# Fitting a nanobody to a Shimia quinol monooxygenase

A tryptophan on one of the target's helices was the most distinctive residue of this site, with binder side chains from both CDR1 and CDR3 resting against it. The target was a putative quinol monooxygenase from Shimia, possibly a single domain of it, and the binder was a nanobody. All structures and outcomes came from comparing predicted complexes, and none was measured.

Target sequence: MTVTIMASFYLGSPNRTRVREGLLQLARRVLNEQNCLRFDIHTGTDDPGQFILFHRWESRRDWQLFLNSDALHAFQDLFEDGVTDLVIKELTPHFVPTAASSVHAR

Starting nanobody: EVQLVESGGGLVQPGGSLTLSCAASGSIDDFLILAWYRQAPGKKRELVAGIIGEVLKNYMDSVKGRFTISRDNAKNSVYLQMNSLRAEDTAVYYCAAKSYENPETVYWGQGTLVTVSS

Predicted starting complex, target first:
């Protein structure tokens, strides 16, 4: 069963660009190489220090493997200083049926 | 059910060191987050340090360079090494965990008191 996760945190000024670019690279890697179905990265329009991530995994085990992965470990140096207000929530998606529901939902 | 038991608190002089330990009743491999919080009298509980998965560590600004969080899966334990202690570090320290199965549920220990005083 798939797992959908929202993660939110705040990051102090000097690291924001490095962390955003590092998250984009991490997202590309996990979407291509792991059982990741979605990895979306957002920042607040009027609060660029607020990061909000939506990601979805093929299984809860795949989510756990990601959080213990070398890919995430390589990210540690970018993430080390300045993260506050971390929130992690599991979400239940409710998809809207459409007449063209043959599009592969991810 | 997960139970967390802290130990290692005590009285220490400024500039001293303590190591806090937290033993878990279940395997800590199952935890999404392992963390230490503290609460001083009359203040709100605050995050001191956390580990996300096994690799990402985060610290509050005032403890960076002085405190180190670590986990030992073989001993089912998480630790907080506290060095260069200051009077403002005086608080009850709590071990906390979130599991992968229920990521919104927080399990708390009973706390261990750390007093930094001359």
């Amino acid at each position: 069963m798939t797992v959908t996760i929202m993660a939110s945190f705040y990051l102090g000024s000097p690291n924001r660009t490095r962390v955003r670019e590092g998250l984009l690279q991490l997202a590309r890697r996990v979407l291509n190489e792991q059982n990741c179905l979605r990895f979306d990265i957002h920042t607040g329009t009027d609060d660029p220090g607020q990061f909000i991530l939506f990601h979805r995994w093929e299984s809860r085990r795949d989510w756990q493997l990601f959080l213990n992965s070398d890919a995430l470990h390589a990210f540690q140096d970018l993430f080390e200083d300045g993260v506050t207000d971390l929130v992690i929530k599991e979400l239940t998606p409710h998809f809207v049926p459409t007449a063209a529901s043959s599009v592969h939902a991810r | 059910e997960v139970q967390l038991v802290e130990s290692g608190g005590g009285l220490v002089q400024p500039g001293g060191s303590l190591t806090l330990s937290c033993a878990a009743s279940g395997s800590i491999d199952d935890f999404l987050i392992l963390a230490w919080y503290r609460q001083a009298p009359g203040k709100k509980r605050e995050l001191v340090a956390g580990i996300i998965g096994e690799v990402l560590k985060n610290y509050m600004d005032s403890v960076k360079g002085r405190f180190t969080i670590s986990r030992d899966n073989a001993k089912n334990s998480v630790y907080l090494q506290m060095n260069s202690l200051r009077a403002e570090d005086t608080a009850v320290y709590y071990c906390a965990a979130k599991s992968y199965e229920n990521p919104e549920t927080v399990y708390w220990g009973q706390g261990t008191l750390v007093t930094v005083s001359s």

Numbering runs sequentially along each chain and does not follow an antibody scheme.

That tryptophan, W63, lay in a helical stretch of the target with R60, Q64, L67 and N68. The site continued over a second stretch bearing L72, H73 and Q76, through a loop with F79, V83 and L86, and onto a strand at I88 to E90. In the starting binder, L32, Y100 and P103 gathered around the tryptophan, while CDR2 covered the second stretch and the loop. Each trial was compared with the best design up to that point, called the parent.

## CDR2 and the helical face

Trial 1 made the substitution L56Q in CDR2, which ranked lower than the parent. The leucine had rested against target L72, Q76 and F79. Glutamine kept the first two contacts and added a hydrogen bond to the L72 backbone, but lost F79, and binder K57 lost its backbone hydrogen bond to target Q76. A polar amide was probably a poor trade for a hydrocarbon side chain in this mostly greasy patch.

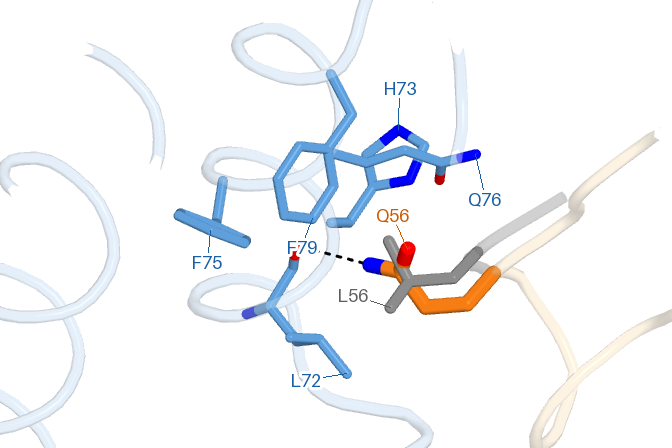
L56Q beside target L72, H73, F75, Q76 and F79, with the old side chain gray, the new one orange and target residues blue. In every panel, a dashed line is a polar contact in that particular model; the discussion ignores those that don't recur across predictions.

Trial 2 combined L32N, K57H and P103R, one in each CDR, and was computed to be strongly unfavorable. In the parent, binder L32 and P103 both touched target W63, and L32 also reached I88. The variant could not be placed reliably, so its contacts were unknown. Putting polar and charged groups around the tryptophan was a plausible cause, though K57H could have contributed.

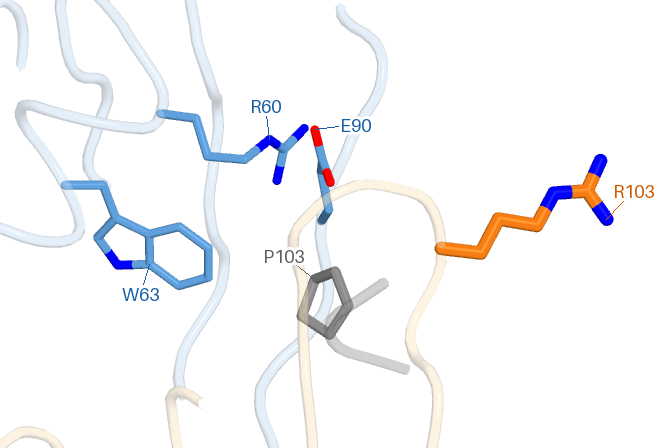
P103R laid onto the parent's pose, near target R60, W63 and E90.

In trial 3, V55R in CDR2 ranked higher and became the parent. Valine had lain against target L72 and H73. Arginine kept H73 and extended to a salt bridge with D70 and a hydrogen bond to the S69 backbone, while binder N58 gained a hydrogen bond to the backbone of target F79. The long, positive side chain appeared to suit an acidic rim that valine could not use.

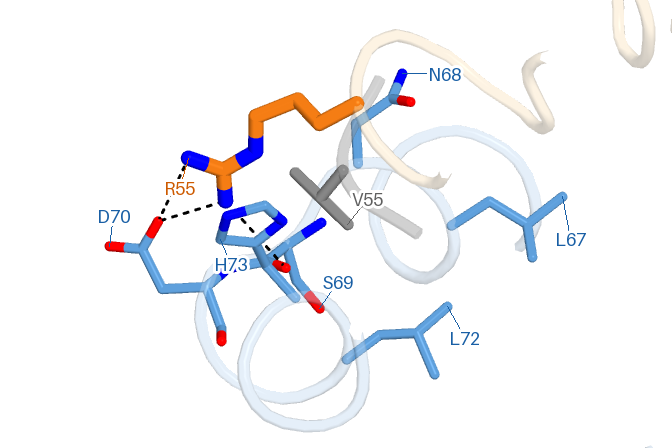
V55R with target S69, D70, L72 and H73.

## CDR3 between the tryptophan and the strand

Trial 4 brought R55T and L56F in CDR2 together with Y100W in CDR3, and ranked far lower. No dependable pose emerged. Threonine could not supply the charge that had paired with target D70, and tryptophan may have been too bulky where binder Y100 had fitted against target R60, W63, Q64 and L67. The trial could not apportion the loss among the substitutions.

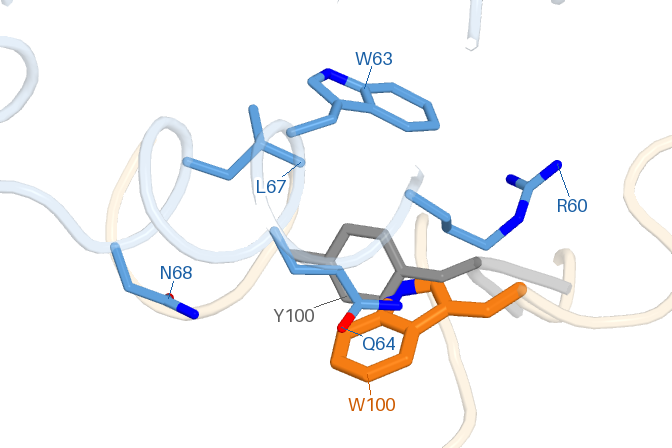
Y100W with target R60, W63, Q64, L67 and N68.

Y100R alone, in trial 5, was computed to be strongly unfavorable. Besides its packing, the parent's tyrosine residue had made a backbone hydrogen bond to target R60. The variant's placement was too uncertain to read new contacts from. Losing the aromatic ring was a likely cost, and a positive charge near target R60 may have added to it.

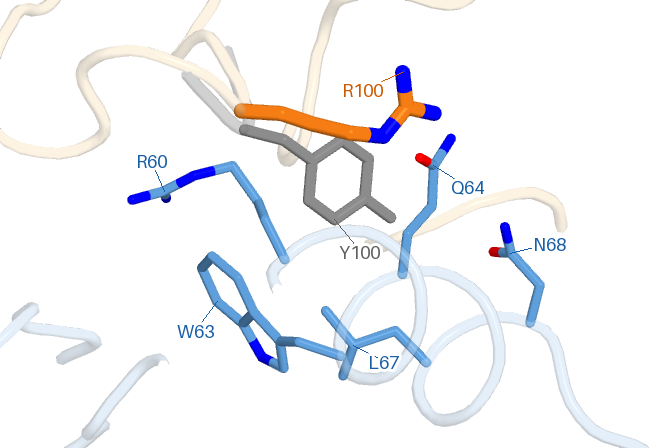
Y100R laid onto the parent's pose, among target R60, W63, Q64, L67 and N68.

Trial 6 tested E104N further along CDR3, which was computed to be favorable and was carried forward. In the parent, the glutamate only grazed target K89 and E90. Asparagine settled against E90 and hydrogen bonded to its backbone. Binder K98 also gained a hydrogen bond to the backbone of target I88, although binder N58 lost its bond to F79. Removing a negative charge beside target E90 probably let the loop approach the strand.

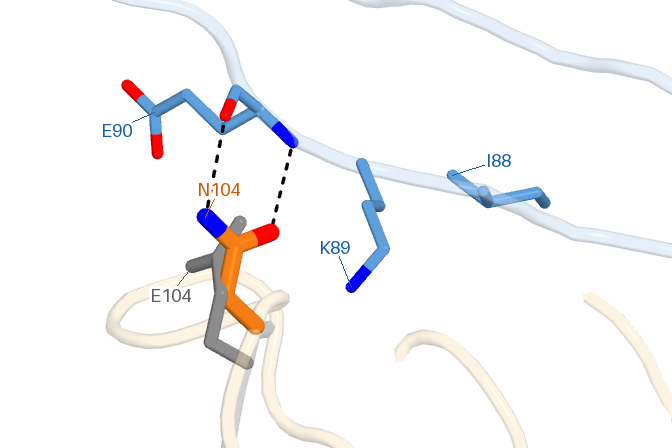
E104N beside target I88, K89 and E90.

With L56K in CDR2 plus Y100L and E101P in CDR3, trial 7 ranked far lower. The prediction gave no trustworthy arrangement of the two chains. Lysine put a charge where leucine had met target L72 and F79, and Y100L removed the ring beside target W63. Binder E101 had hardly contacted target R60, but proline could have distorted the loop. Any of these might have been responsible.

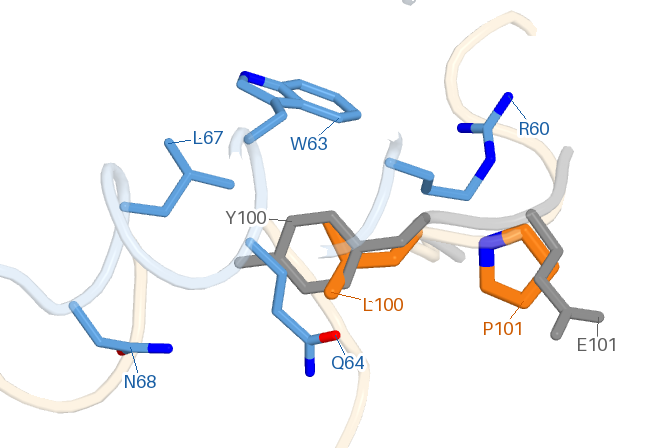
Y100L and E101P near target R60, W63, Q64, L67 and N68.

Trial 8 applied Y100R to the parent that now carried N104, and it ranked far lower. Here the binder was modelled in a shifted pose. Arginine touched target L67, hydrogen bonded to N68 and made a backbone hydrogen bond to W63, but the tyrosine's packing against W63 and Q64 was gone. In CDR2, E54 and R55 lost their hydrogen bonds to target N68, and R55 gained a salt bridge with D77. The new polar contacts apparently could not replace a ring that helped set the position of the whole binder.

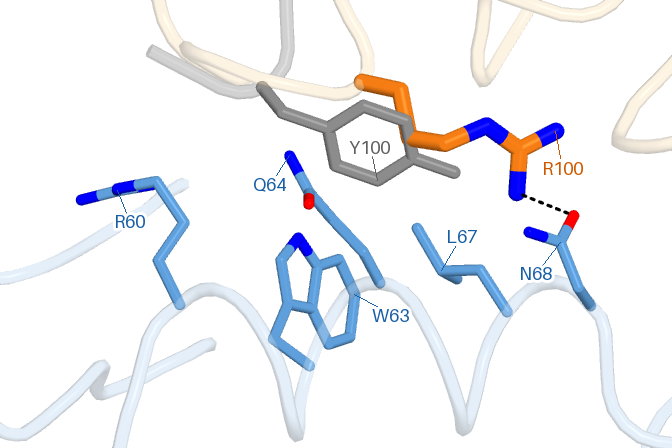
Y100R with target R60, W63, Q64, L67 and N68.

K98Q in CDR3, trial 9, ranked about level with the parent and was not kept. The lysine's hydrogen bond to the backbone of target I88 gave way to a marginal touch, while binder N58 gained packing against target V83. This suggested that a positive charge at position 98 was dispensable.

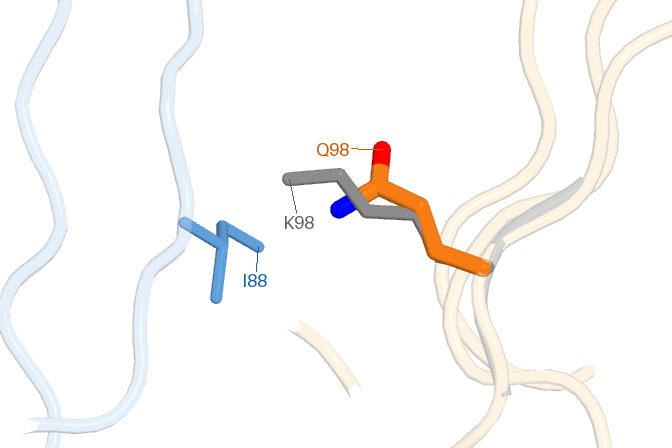
K98Q beside target I88.

## The hydrophobic center and its polar rim

Trial 10 joined L32F in CDR1 and L56F in CDR2 with K98Q, and the set ranked higher, becoming the parent. Binder F32 kept target W63 and I88 and added L67, while F56 kept L72, Q76 and F79 and added F75. This time Q98 held the hydrogen bond to the I88 backbone. Nearby packing rearranged: binder I33 met target I88, framework L47 met L86, and I52 moved from L86 to L67, which Y100 no longer touched.

Since K98Q alone had been neutral, the likeliest explanation was that one or both larger rings filled the hydrophobic surface better. L56F had also been present in trial 4, a reminder that a poorly ranked combination says little about each of its members.

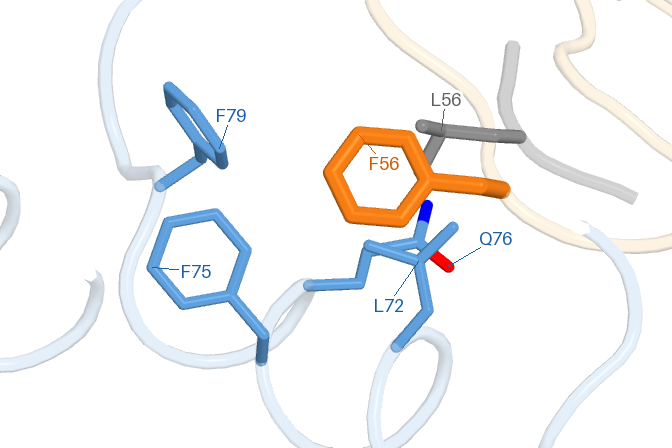
L56F among target L72, F75, Q76 and F79.

In trial 11, G53E and K57E in CDR2 with E101Q in CDR3 were computed to be strongly unfavorable. E53 pressed against target L67 and N68, which glycine had only skimmed, and the neighboring E54 lost its backbone hydrogen bond to N68. Position 57 lost its backbone hydrogen bond to target Q76 and made no lasting contact, while position 101 stayed at the fringe of R60. Crowding at position 53, or extra negative charge facing a site with several acidic residues, could have unsettled CDR2.

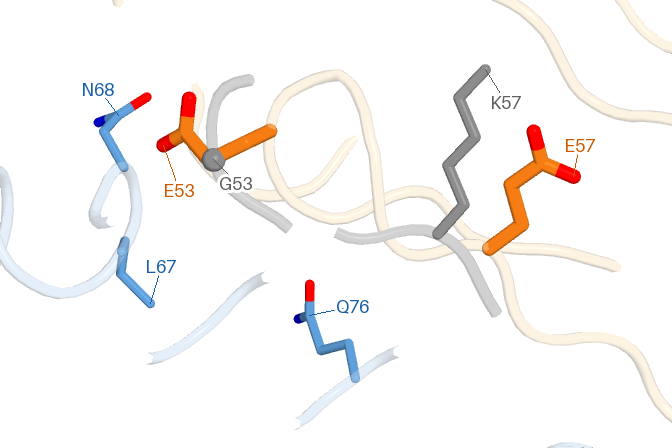
G53E and K57E with target L67, N68 and Q76.

Trial 12, with E54L and R55G in CDR2 and V106A in CDR3, ranked lower. L54 preserved both the packing and the backbone hydrogen bond to target N68, and position 106 had no consistent target contact either way. G55, however, gave up the salt bridge with target D70 and the hydrogen bonds to the N68 and S69 backbones. Binder Y100 also lost a hydrogen bond to N68. The missing arginine was the leading suspect, though it was not tested separately.

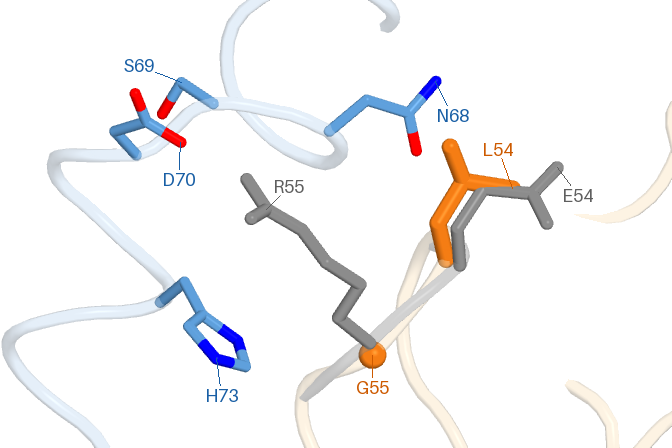
R55G and E54L with target N68, S69, D70 and H73.

F32L, F56I and P103H made up trial 13, which was computed to be strongly unfavorable. The substitutions removed both of the recently added rings and the proline that had lain against target W63 and E90. No reliable pose was available to inspect. Earlier parents had tolerated L32, so suspicion fell more on the beta-branched isoleucine, the lost proline or their combination.

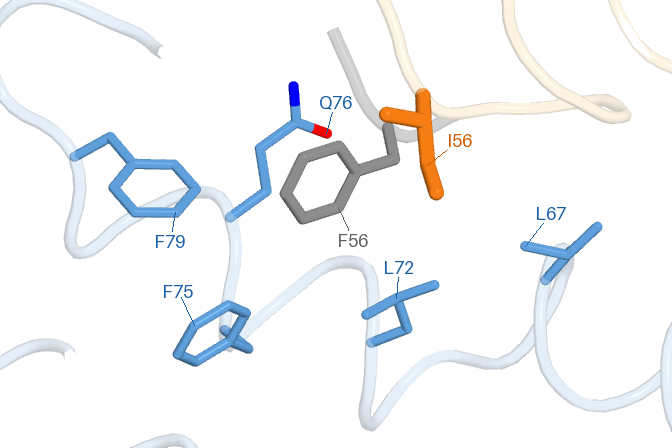
F56I near target L67, L72, F75, Q76 and F79.

Trial 14 introduced R55M, F56L and P103R, and it ranked far below the parent. Methionine retained target H73 but none of the arginine's polar bonds. L56 held target Q76 and F79 but not L72 or F75, and R103 lost W63 and scarcely reached E90. Separate parts of the interface thinned together, so the cost may well have been shared.

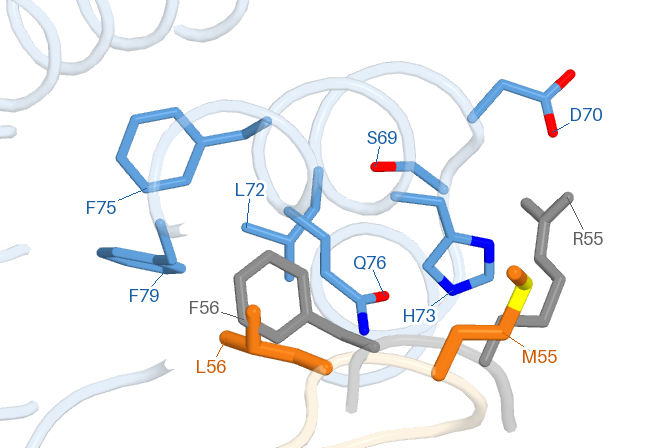
F56L and R55M with target S69, D70, L72, H73, F75, Q76 and F79.

## The target loop and the W63 helix

Trial 15 combined D29S and I33L in CDR1 with N58G in CDR2. It was computed to be favorable, and all three were carried forward. Position 29 remained in glancing contact with target Q64, and position 33 switched its packing from target I88 to L86. G58 gave up the asparagine's contact with target G82 and its hydrogen bond to the V83 backbone. These contacts did not explain the gain.

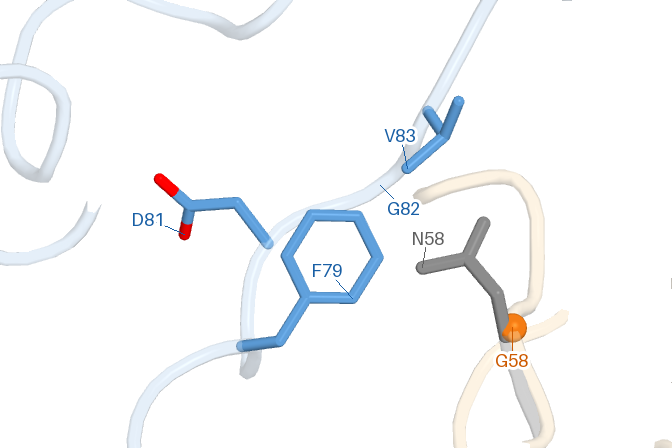
N58G beside target F79, D81, G82 and V83.

In trial 16, Y100K in CDR3 ranked far lower. Tyrosine had lain against target W63 and Q64, with a hydrogen bond to N68 and a backbone hydrogen bond to R60. Lysine touched only Q64 and L67. The pose shifted, and binder E54 lost its backbone hydrogen bond to target N68. As with arginine, a flexible positive side chain seemed unable to stand in for the ring.

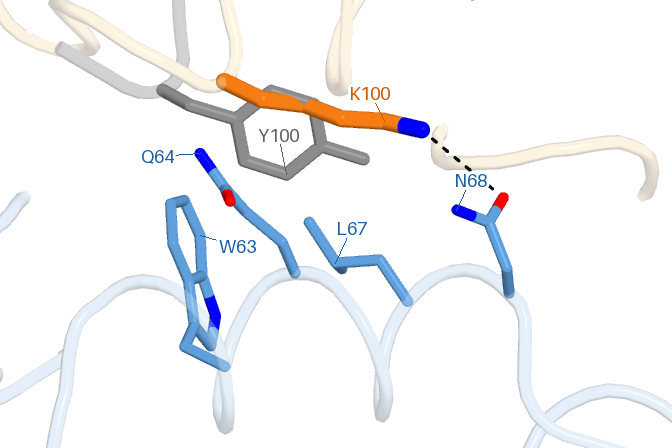
Y100K with target W63, Q64, L67 and N68.

## The interface as a whole

The best design came from trial 15 and ranked far higher than the start. It carried D29S, L32F, I33L, V55R, L56F, N58G, K98Q and E104N, and its interface was predicted with confidence.

Final nanobody: EVQLVESGGGLVQPGGSLTLSCAASGSISDFFLLAWYRQAPGKKRELVAGIIGERFKGYMDSVKGRFTISRDNAKNSVYLQMNSLRAEDTAVYYCAAQSYENPNTVYWGQGTLVTVSS

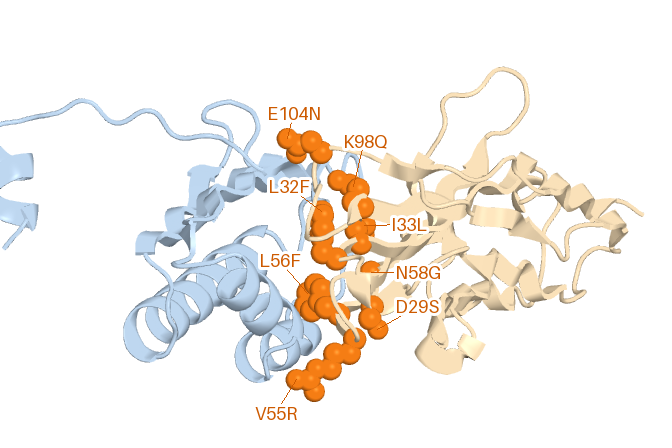
The final complex, with the target pale blue, the binder pale orange and side chains that differ from the start shown as orange spheres.

The predictions favored a binder with an aromatic center. The clearest case was tyrosine at position 100, against target W63 and Q64. Phenylalanines at 32 and 56, supported only in combination, covered target W63, L67 and I88 on one side and L72, F75 and F79 on the other, with proline at 103 also flanking the tryptophan. At the rim, the predictions favored polar side chains matched to their neighbors: arginine at 55 for target D70, and neutral asparagine at 104 for the backbone of target E90. Position 98 accepted lysine or glutamine.

The predicted choices to avoid were arginine or lysine at 100 and glutamine at 56. Less directly, the combined trials argued against putting polar or charged residues at 32 and 103, giving up the arginine at 55, or adding acidic side chains at 53 and 57. Where a single substitution gained a hydrogen bond at the expense of central packing, the design ranked lower.